Client: The target is the acyl-CoA thioester hydrolase YbgC from Spirochaetota, with this sequence: MHIFPVRVYYSDTDCGGIVYHARYLDFAEHARTELLREIAQRHRFDGNQSAMLNLSKTGFVVKSITIDYRKPAKLDDLLEVRTTVTSMKRFSMTLTQQVFKDEDLIADLLVKVAAIHLDTLKPQPLGDDLQKAFLGG

The starting minibinder is: SEEEEKREILEALADEFEDWDDNERDEWFMNMYKSLLKDYGDEEFIKKIEKAKSWTEIYNVIVEYLKQQ

Co-folded model of the target and the binder:
């Protein structure tokens, strides 16, 4: 399970003072990017997303997102995006991403992504080492 | 071997499509996967893939091709 902290800023809220619902998708995306950065560091990919992309020229595209809004979050809340890879296939994976404030579940995401080759834009199979990194991580 | 690798890729793609919903109109994803599949078959396979209009049709074309190998 990967944990990414998010502070709620003015730009994240609507006129009612709560987080605008679409912002949770960006919080989740940033958390996935930081997970990739961490995996790249552990597997000696120069510690950034670009190194991981260069090794296999692999990118990820979102196929679908399901999100449930459980409780509102407010300006200056400190949130955690908790990311778990719940299913792995050769060309895709499913992630569960949960947004917490302390022990309160704020939002719950089910995210399906497909792996692609960045030069050809064709589906790219995930090698065994990369699959293990996402599952073991 | 190259032939064993090719078979593994086709089996993995069939696995991806087996539970995909035919009611989803995701032309972009379908064209993306078709472009890859064209690298792995003979002329007849490629024609069948190009004509397929659903994930179920793509799955069936792959499975049929693998049975004939």
């Amino acid at each position: 399970m990967h944990i990414f902290p998010v502070r709620v800023y003015y730009s994240d809220t609507d006129c009612g003072g709560i987080v605008y619902h679409a912002r949770y998708l960006d919080f989740a995306e940033h958390a996935r990017t930081e997970l990739l950065r961490e995996i790249a560091q552990r597997h000696r990919f120069d510690g950034n997303q670009s190194a991981m992309l260069n090794l296999s020229k692999t990118g990820f595209v979102v196929k679908s997102i399901t999100i449930d809004y459980r409780k509102p979050a407010k300006l200056d809340d400190l949130l955690e995006v908790r990311t778990t890879v719940t299913s792995m296939k050769r060309f895709s994976m499913t992630l569960t991403q949960q947004v917490f404030k302390d022990e309160d579940l704020i939002a719950d995401l089910l995210v399906k992504v497909a792996a692609i080759h960045l030069d050809t834009l064709k589906p790219q199979p995930l090698g065994d080492d990369l699959q293990k990194a996402f599952l073991g991580g | 071997s190259e032939e064993e690798e090719k078979r593994e890729i086709l089996e993995a793609l069939a696995d991806e499509f087996e539970d995909w919903d035919d009611n989803e109109r995701d032309e972009w994803f379908m064209n993306m996967y078709k472009s890859l599949l064209k690298d792995y078959g003979d002329e007849e396979f490629i024609k069948k893939i190009e004509k397929a209009k659903s994930w179920t049709e793509i799955y069936n074309v792959i499975v049929e091709y693998l049975k004939q190998q």

Consultant: The structures and effects discussed here are computed, not measured, so real binding may differ.

Client: The first candidate is D15N/F29N. What do those binder residues touch, and what happens?

Consultant: Asp15, in the first helix, hydrogen-bonds through backbone to the target's Lys89. Phe29, in the second, rests against the target's Val61 and Lys63. The modelled interaction gets much weaker, and the binder has no reliable placement. A small polar amide probably cannot replace a ring on that greasy strand surface, though either substitution could contribute.

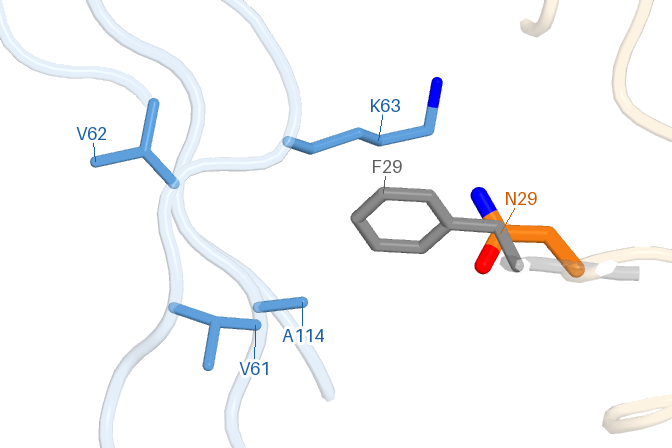
F29N near target Val61, Val62, Lys63 and Ala114, with the old side chain gray, the new one orange and the target's residues blue. The close-ups each come from a single predicted structure, whose polar contacts are dashed; the description keeps to bonds found in a majority of the models.

Client: What about E8A/E16A, both in the first helix?

Consultant: Glu8 only grazes the target's Arg90. Glu16 lies against the target's Lys89 and Phe91 and hydrogen-bonds to Ser92 and the backbone of Arg90 and Phe91. This pair weakens the modelled interaction. Ala8 makes no lasting contact, and Ala16 hardly reaches its neighbours. Binder Asp15 and Asp19 gain contacts, while Trp28, Leu36 and Asp39 lose some. The likeliest cost is the hydrogen bonding at 16, which a methyl group cannot provide.

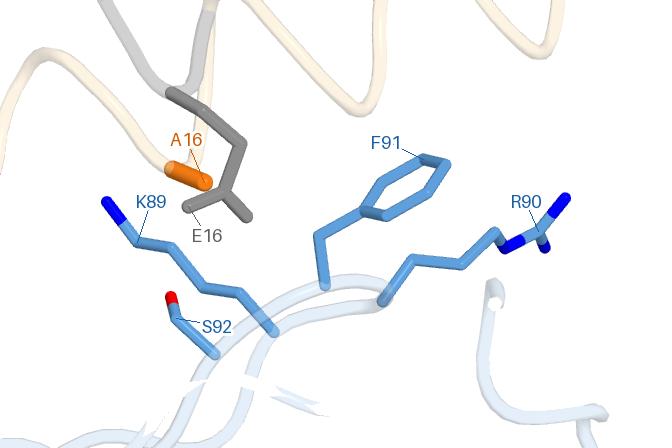
E16A beside target Lys89, Arg90, Phe91 and Ser92.

Client: How does M32F/S35E fare?

Consultant: In the second helix, Met32 sits against the target's Ile116, Lys122 and Pro123, while Ser35 brushes Lys122. The modelled interaction stays about the same. Phe32 keeps those contacts and adds target Leu121, but Glu35 forms no salt bridge. Elsewhere, binder Glu24 and Asp26 lose their salt bridges to target Lys63, and Glu16 its bond to the Arg90 backbone, so gains and losses may cancel.

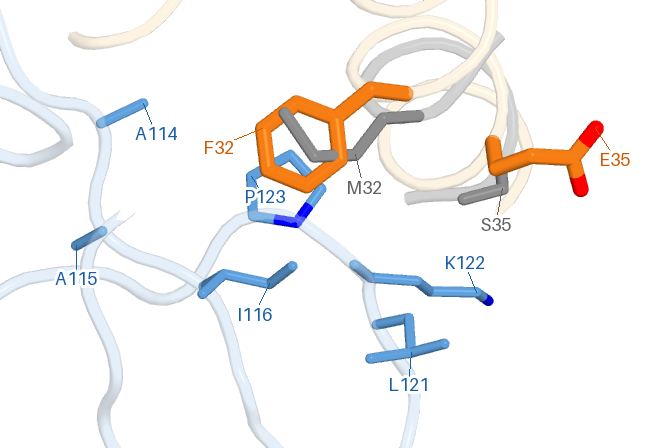
M32F/S35E with target Ile116, Leu121, Lys122 and Pro123.

Client: And L13M/E16M?

Consultant: Leu13, in the first helix, leans on the target's Phe91, next to the hydrogen bonds made by Glu16. Here the modelled interaction is far weaker, with no trustworthy arrangement of the complex. Methionine approximates glutamate's length but lacks its hydrogen-bonding oxygens, a plausible cause that cannot be separated from the change at 13.

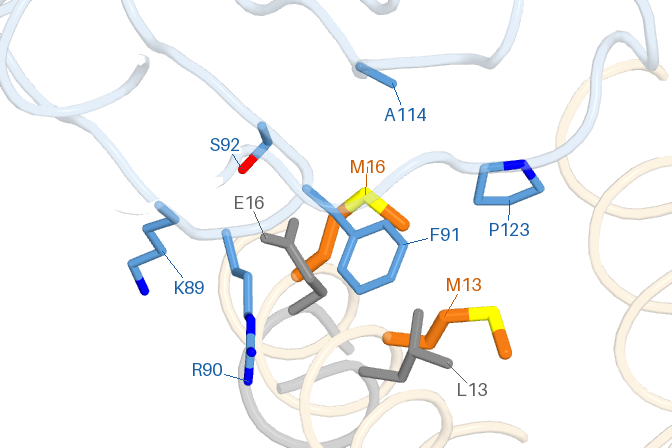
E16M/L13M near target Lys89, Arg90, Phe91 and Ser92.

Client: What does E16Y/D39N do?

Consultant: It replaces Glu16 at the target's Lys89 to Ser92 stretch, along with Asp39, a second-helix residue salt-bridged to target Lys122. The modelled interaction weakens sharply, and the binder's position becomes uncertain. Tyrosine may be too bulky to nestle against that backbone, and both substitutions remove negative charge facing lysines.

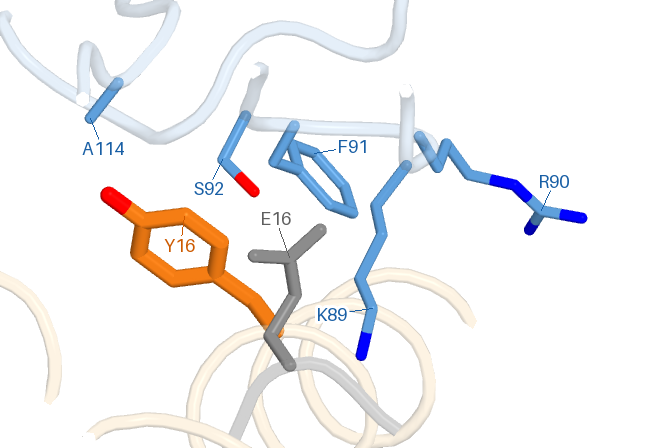
E16Y with target Lys89, Arg90, Phe91 and Ser92.

Client: Next is L13D/F29L.

Consultant: Leu13 contacts the target's Phe91, and Phe29 covers its Val61 and Lys63. A much weaker modelled interaction results, without a dependable binding position. Aspartate would put a charge against an aromatic ring, and leucine offers less surface than phenylalanine. Either could be responsible.

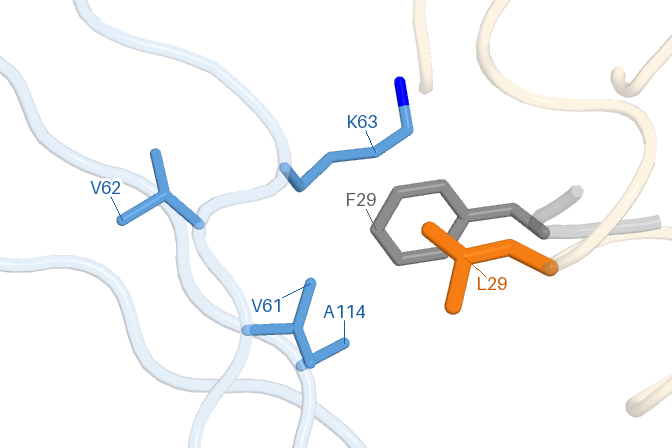
F29L near target Val61, Val62, Lys63 and Ala114.

Client: How about E24Y/F29D?

Consultant: Glu24, in the loop after the first helix, forms a salt bridge with target Lys63, which Phe29 also touches along with Val61. The modelled interaction again gets far weaker, and no convincing complex emerges. Aspartate might seem a partner for the lysine, but position 29 probably needs to cover nonpolar atoms. Losing the charge at 24 may add to the cost.

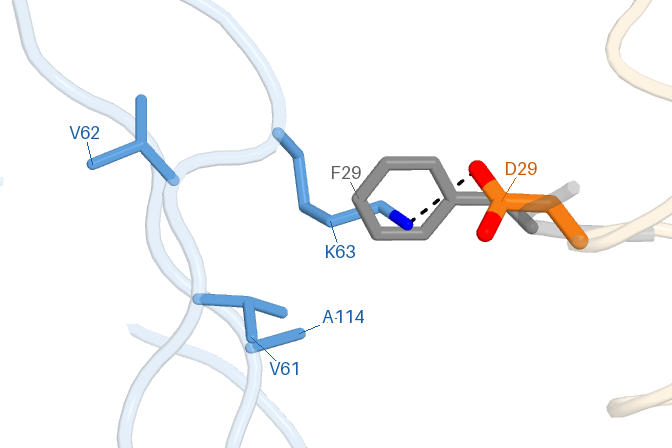
F29D facing target Val61, Val62, Lys63 and Ala114.

Client: What comes of S35D/L36F?

Consultant: Ser35 lightly touches the target's Lys122, and its helix neighbour Leu36 lies against the target's Phe91 and Pro123. The modelled interaction gets stronger, so this candidate becomes the baseline. Phe36 keeps both partners, and Asp35 has no persistent contact. Binder Asp15 gains a salt bridge to target Lys89, while Asp39 loses its bridge to Lys122. A broader ring plausibly fits better against phenylalanine and proline, although the aspartate may contribute indirectly.

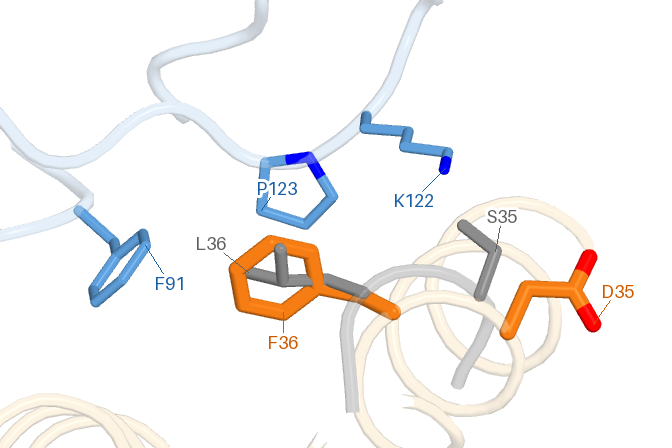
L36F/S35D with target Phe91, Lys122 and Pro123.

Client: From that baseline, what about L13A/D15E?

Consultant: Leu13 rests on the target's Phe91, and Asp15 holds its Lys89 by a backbone hydrogen bond and the salt bridge. The modelled interaction comes out weaker. Ala13 still touches Phe91, but Glu15 only skims Lys89. Binder Ile9 and Ala12 lose Phe91, while Tyr33 picks it up and Phe36 reaches target Pro125. This suggests that the helices shift around the ring, and that keeping the charge at 15 is not enough to keep its bonds.

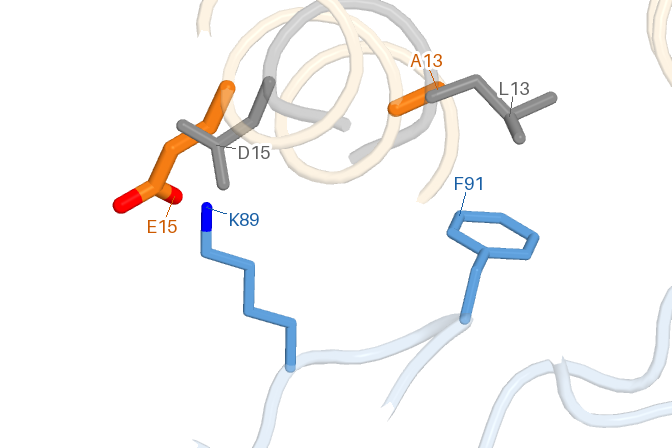
L13A/D15E beside target Lys89 and Phe91.

Client: And F29M/F36L?

Consultant: Phe29 covers the target's Val61 and Lys63, and Phe36 its Phe91 and Pro123. Replacing both makes the modelled interaction much weaker. Leu36 keeps the same partners and binder Asp39 regains target Lys122, but Met29 loses Val61. Since leucine at 36 is compatible with the starting complex, I suspect methionine's poorer coverage explains much of the drop.

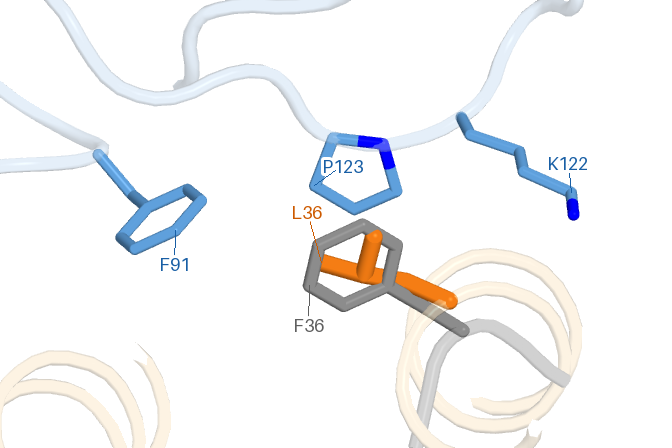
F36L near target Phe91, Lys122 and Pro123.

Client: What happens with F29D/F36I?

Consultant: The same rings are replaced, one from the target's Val61 and Lys63, the other from its Phe91 and Pro123. The modelled interaction is far weaker than the baseline's, and the binder finds no credible position. A charge at 29 probably suits the valine poorly, and isoleucine, branched near the backbone, may fit badly at 36.

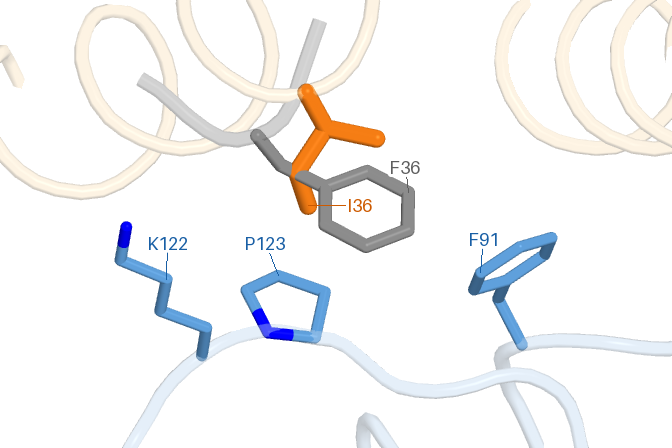
F36I with target Phe91, Lys122 and Pro123.

Client: Then D15Q/F29P?

Consultant: Asp15 is bonded to the target's Lys89, and Phe29 lies over its Val61 and Lys63. There is a large weakening of the modelled interaction. Gln15 scarcely meets Lys89, Pro29 holds no regular contact, and binder Trp28 loses Val61. Glutamine cannot form a salt bridge, while proline removes the aromatic surface and may distort the helix.

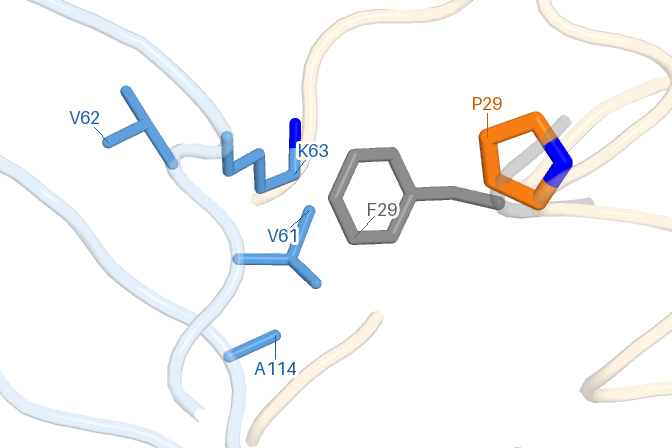
F29P near target Val61, Val62, Lys63 and Ala114.

Client: How does E24Q/F36Y compare?

Consultant: Glu24 pairs with the target's Lys63, and Phe36 sits against its Phe91 and Pro123. The modelled interaction is essentially unchanged, and the baseline stays. Gln24 drifts out of contact, while Tyr36 keeps both partners. Position 36 seems to accept either ring, and that salt bridge looks dispensable here, unless opposing effects cancel.

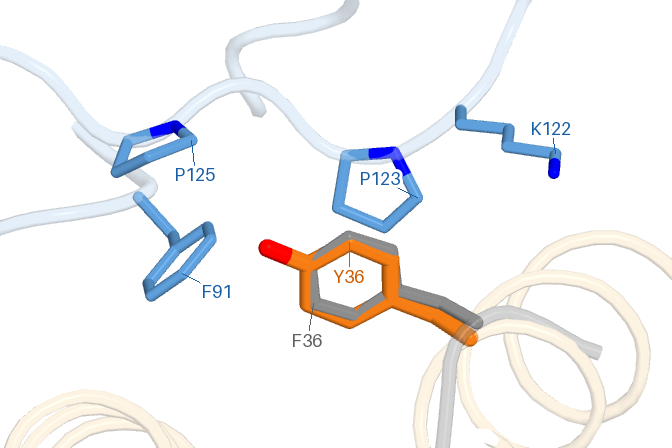
F36Y beside target Phe91, Lys122, Pro123 and Pro125.

Client: What about E16D/D26G?

Consultant: In the baseline, Glu16 touches the target's Lys89 and Phe91 and hydrogen-bonds to the backbone of Phe91 and Ser92, as well as to the serine's side chain. Asp26, in the binder's loop, just brushes target Lys63. This pair strengthens the modelled interaction and is carried forward as the baseline.

Asp16 preserves those contacts, and Gly26 makes no lasting one. Binder Trp20 now meets target Ser92, and Glu24 hydrogen-bonds to Ser64 and lies against Lys112, although Trp28 loses Val61. The shorter acid may draw the binder closer, or glycine may let the loop settle differently. Neither can be credited alone.

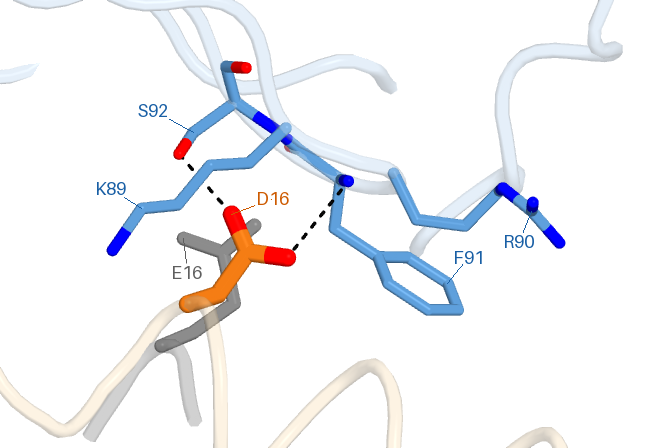
E16D with target Lys89, Arg90, Phe91 and Ser92.

Client: And L13Y/F36K on that baseline?

Consultant: Leu13 and Phe36 both contact the target's Phe91, and Phe36 also touches Pro123. With these substitutions, the modelled interaction weakens. Tyr13 reaches both target residues, but Lys36 keeps only Pro123. Binder Met32 gains target Lys122, while Ile9 and Ala12 lose Phe91. Lysine probably covers the ring poorly, and the larger tyrosine may displace its neighbours.

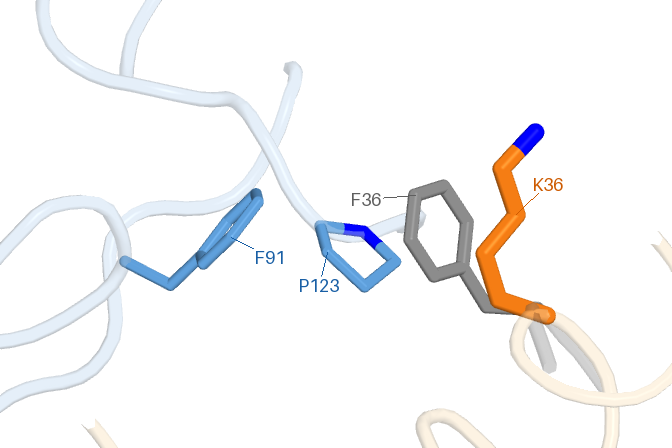
F36K near target Phe91 and Pro123.

Client: What does D21L/F29I give?

Consultant: Asp21, in the binder's loop, grazes target Lys112, and Phe29 now spans the target's Val61, Lys63 and Ala114. The modelled interaction becomes much weaker. Leu21 makes no sustained contact, and Ile29 misses Ala114. Binder Glu24 loses its hydrogen bond to Ser64 and its salt bridge to Lys112, despite new contacts from Asp19 and Trp28. Isoleucine likely lacks the ring's reach, and the change at 21 may unsettle the loop.

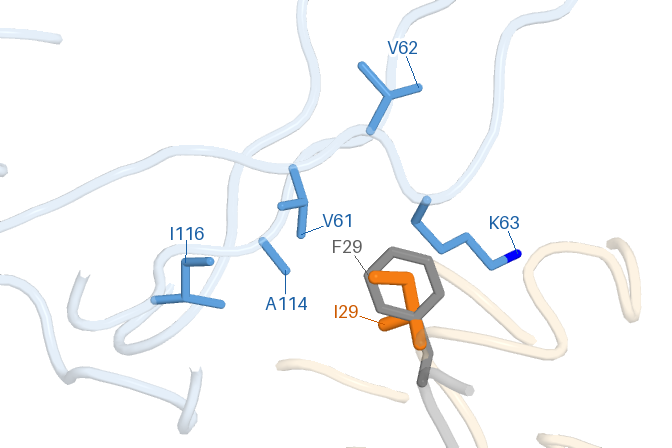
F29I facing target Val61, Lys63, Ala114 and Ile116.

Client: Which design is best overall?

Consultant: The one carrying E16D/D26G/S35D/L36F, whose modelled interaction is far stronger than the starting design's and whose interface is confidently predicted: SEEEEKREILEALADDFEDWDDNERGEWFMNMYKDFLKDYGDEEFIKKIEKAKSWTEIYNVIVEYLKQQ

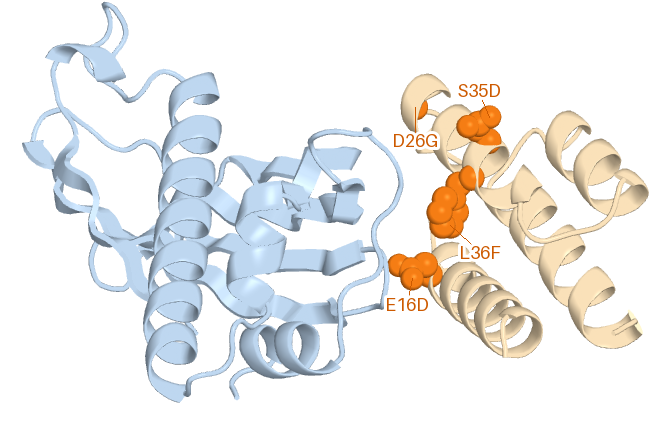
The whole final complex, with the target pale blue, the binder pale orange and side chains that differ from the start as orange spheres.

Client: So what does this target want from a binder?

Consultant: The predictions favor nonpolar coverage of two patches. One centres on the target's Phe91 and Pro123, met by binder Ile9, Ala12, Leu13, Met32, Tyr33 and Phe36. Leucine is favored at 13, and phenylalanine or tyrosine at 36. The other is the target's Val61, Lys63 and Ala114, covered by binder Phe29. Every candidate replacing that ring has a much weaker modelled interaction, even with another hydrophobic residue, though each also carries a second substitution.

The predictions also favor an acid at binder position 16, hydrogen-bonding to the target's Phe91 backbone and Ser92. The best design uses aspartate there, together with glycine at 26. Around it, binder Asp15 and Asp19 engage target Lys89, and Glu24 engages Lys63, Ser64 and Lys112. Outlying salt bridges, such as binder Asp39 with target Lys122, appear less important.

They argue against removing the carboxylate at 16, exchanging the aspartate at 15, giving up the rings at 29 and 36, or putting charged side chains at 13, 29 or 36.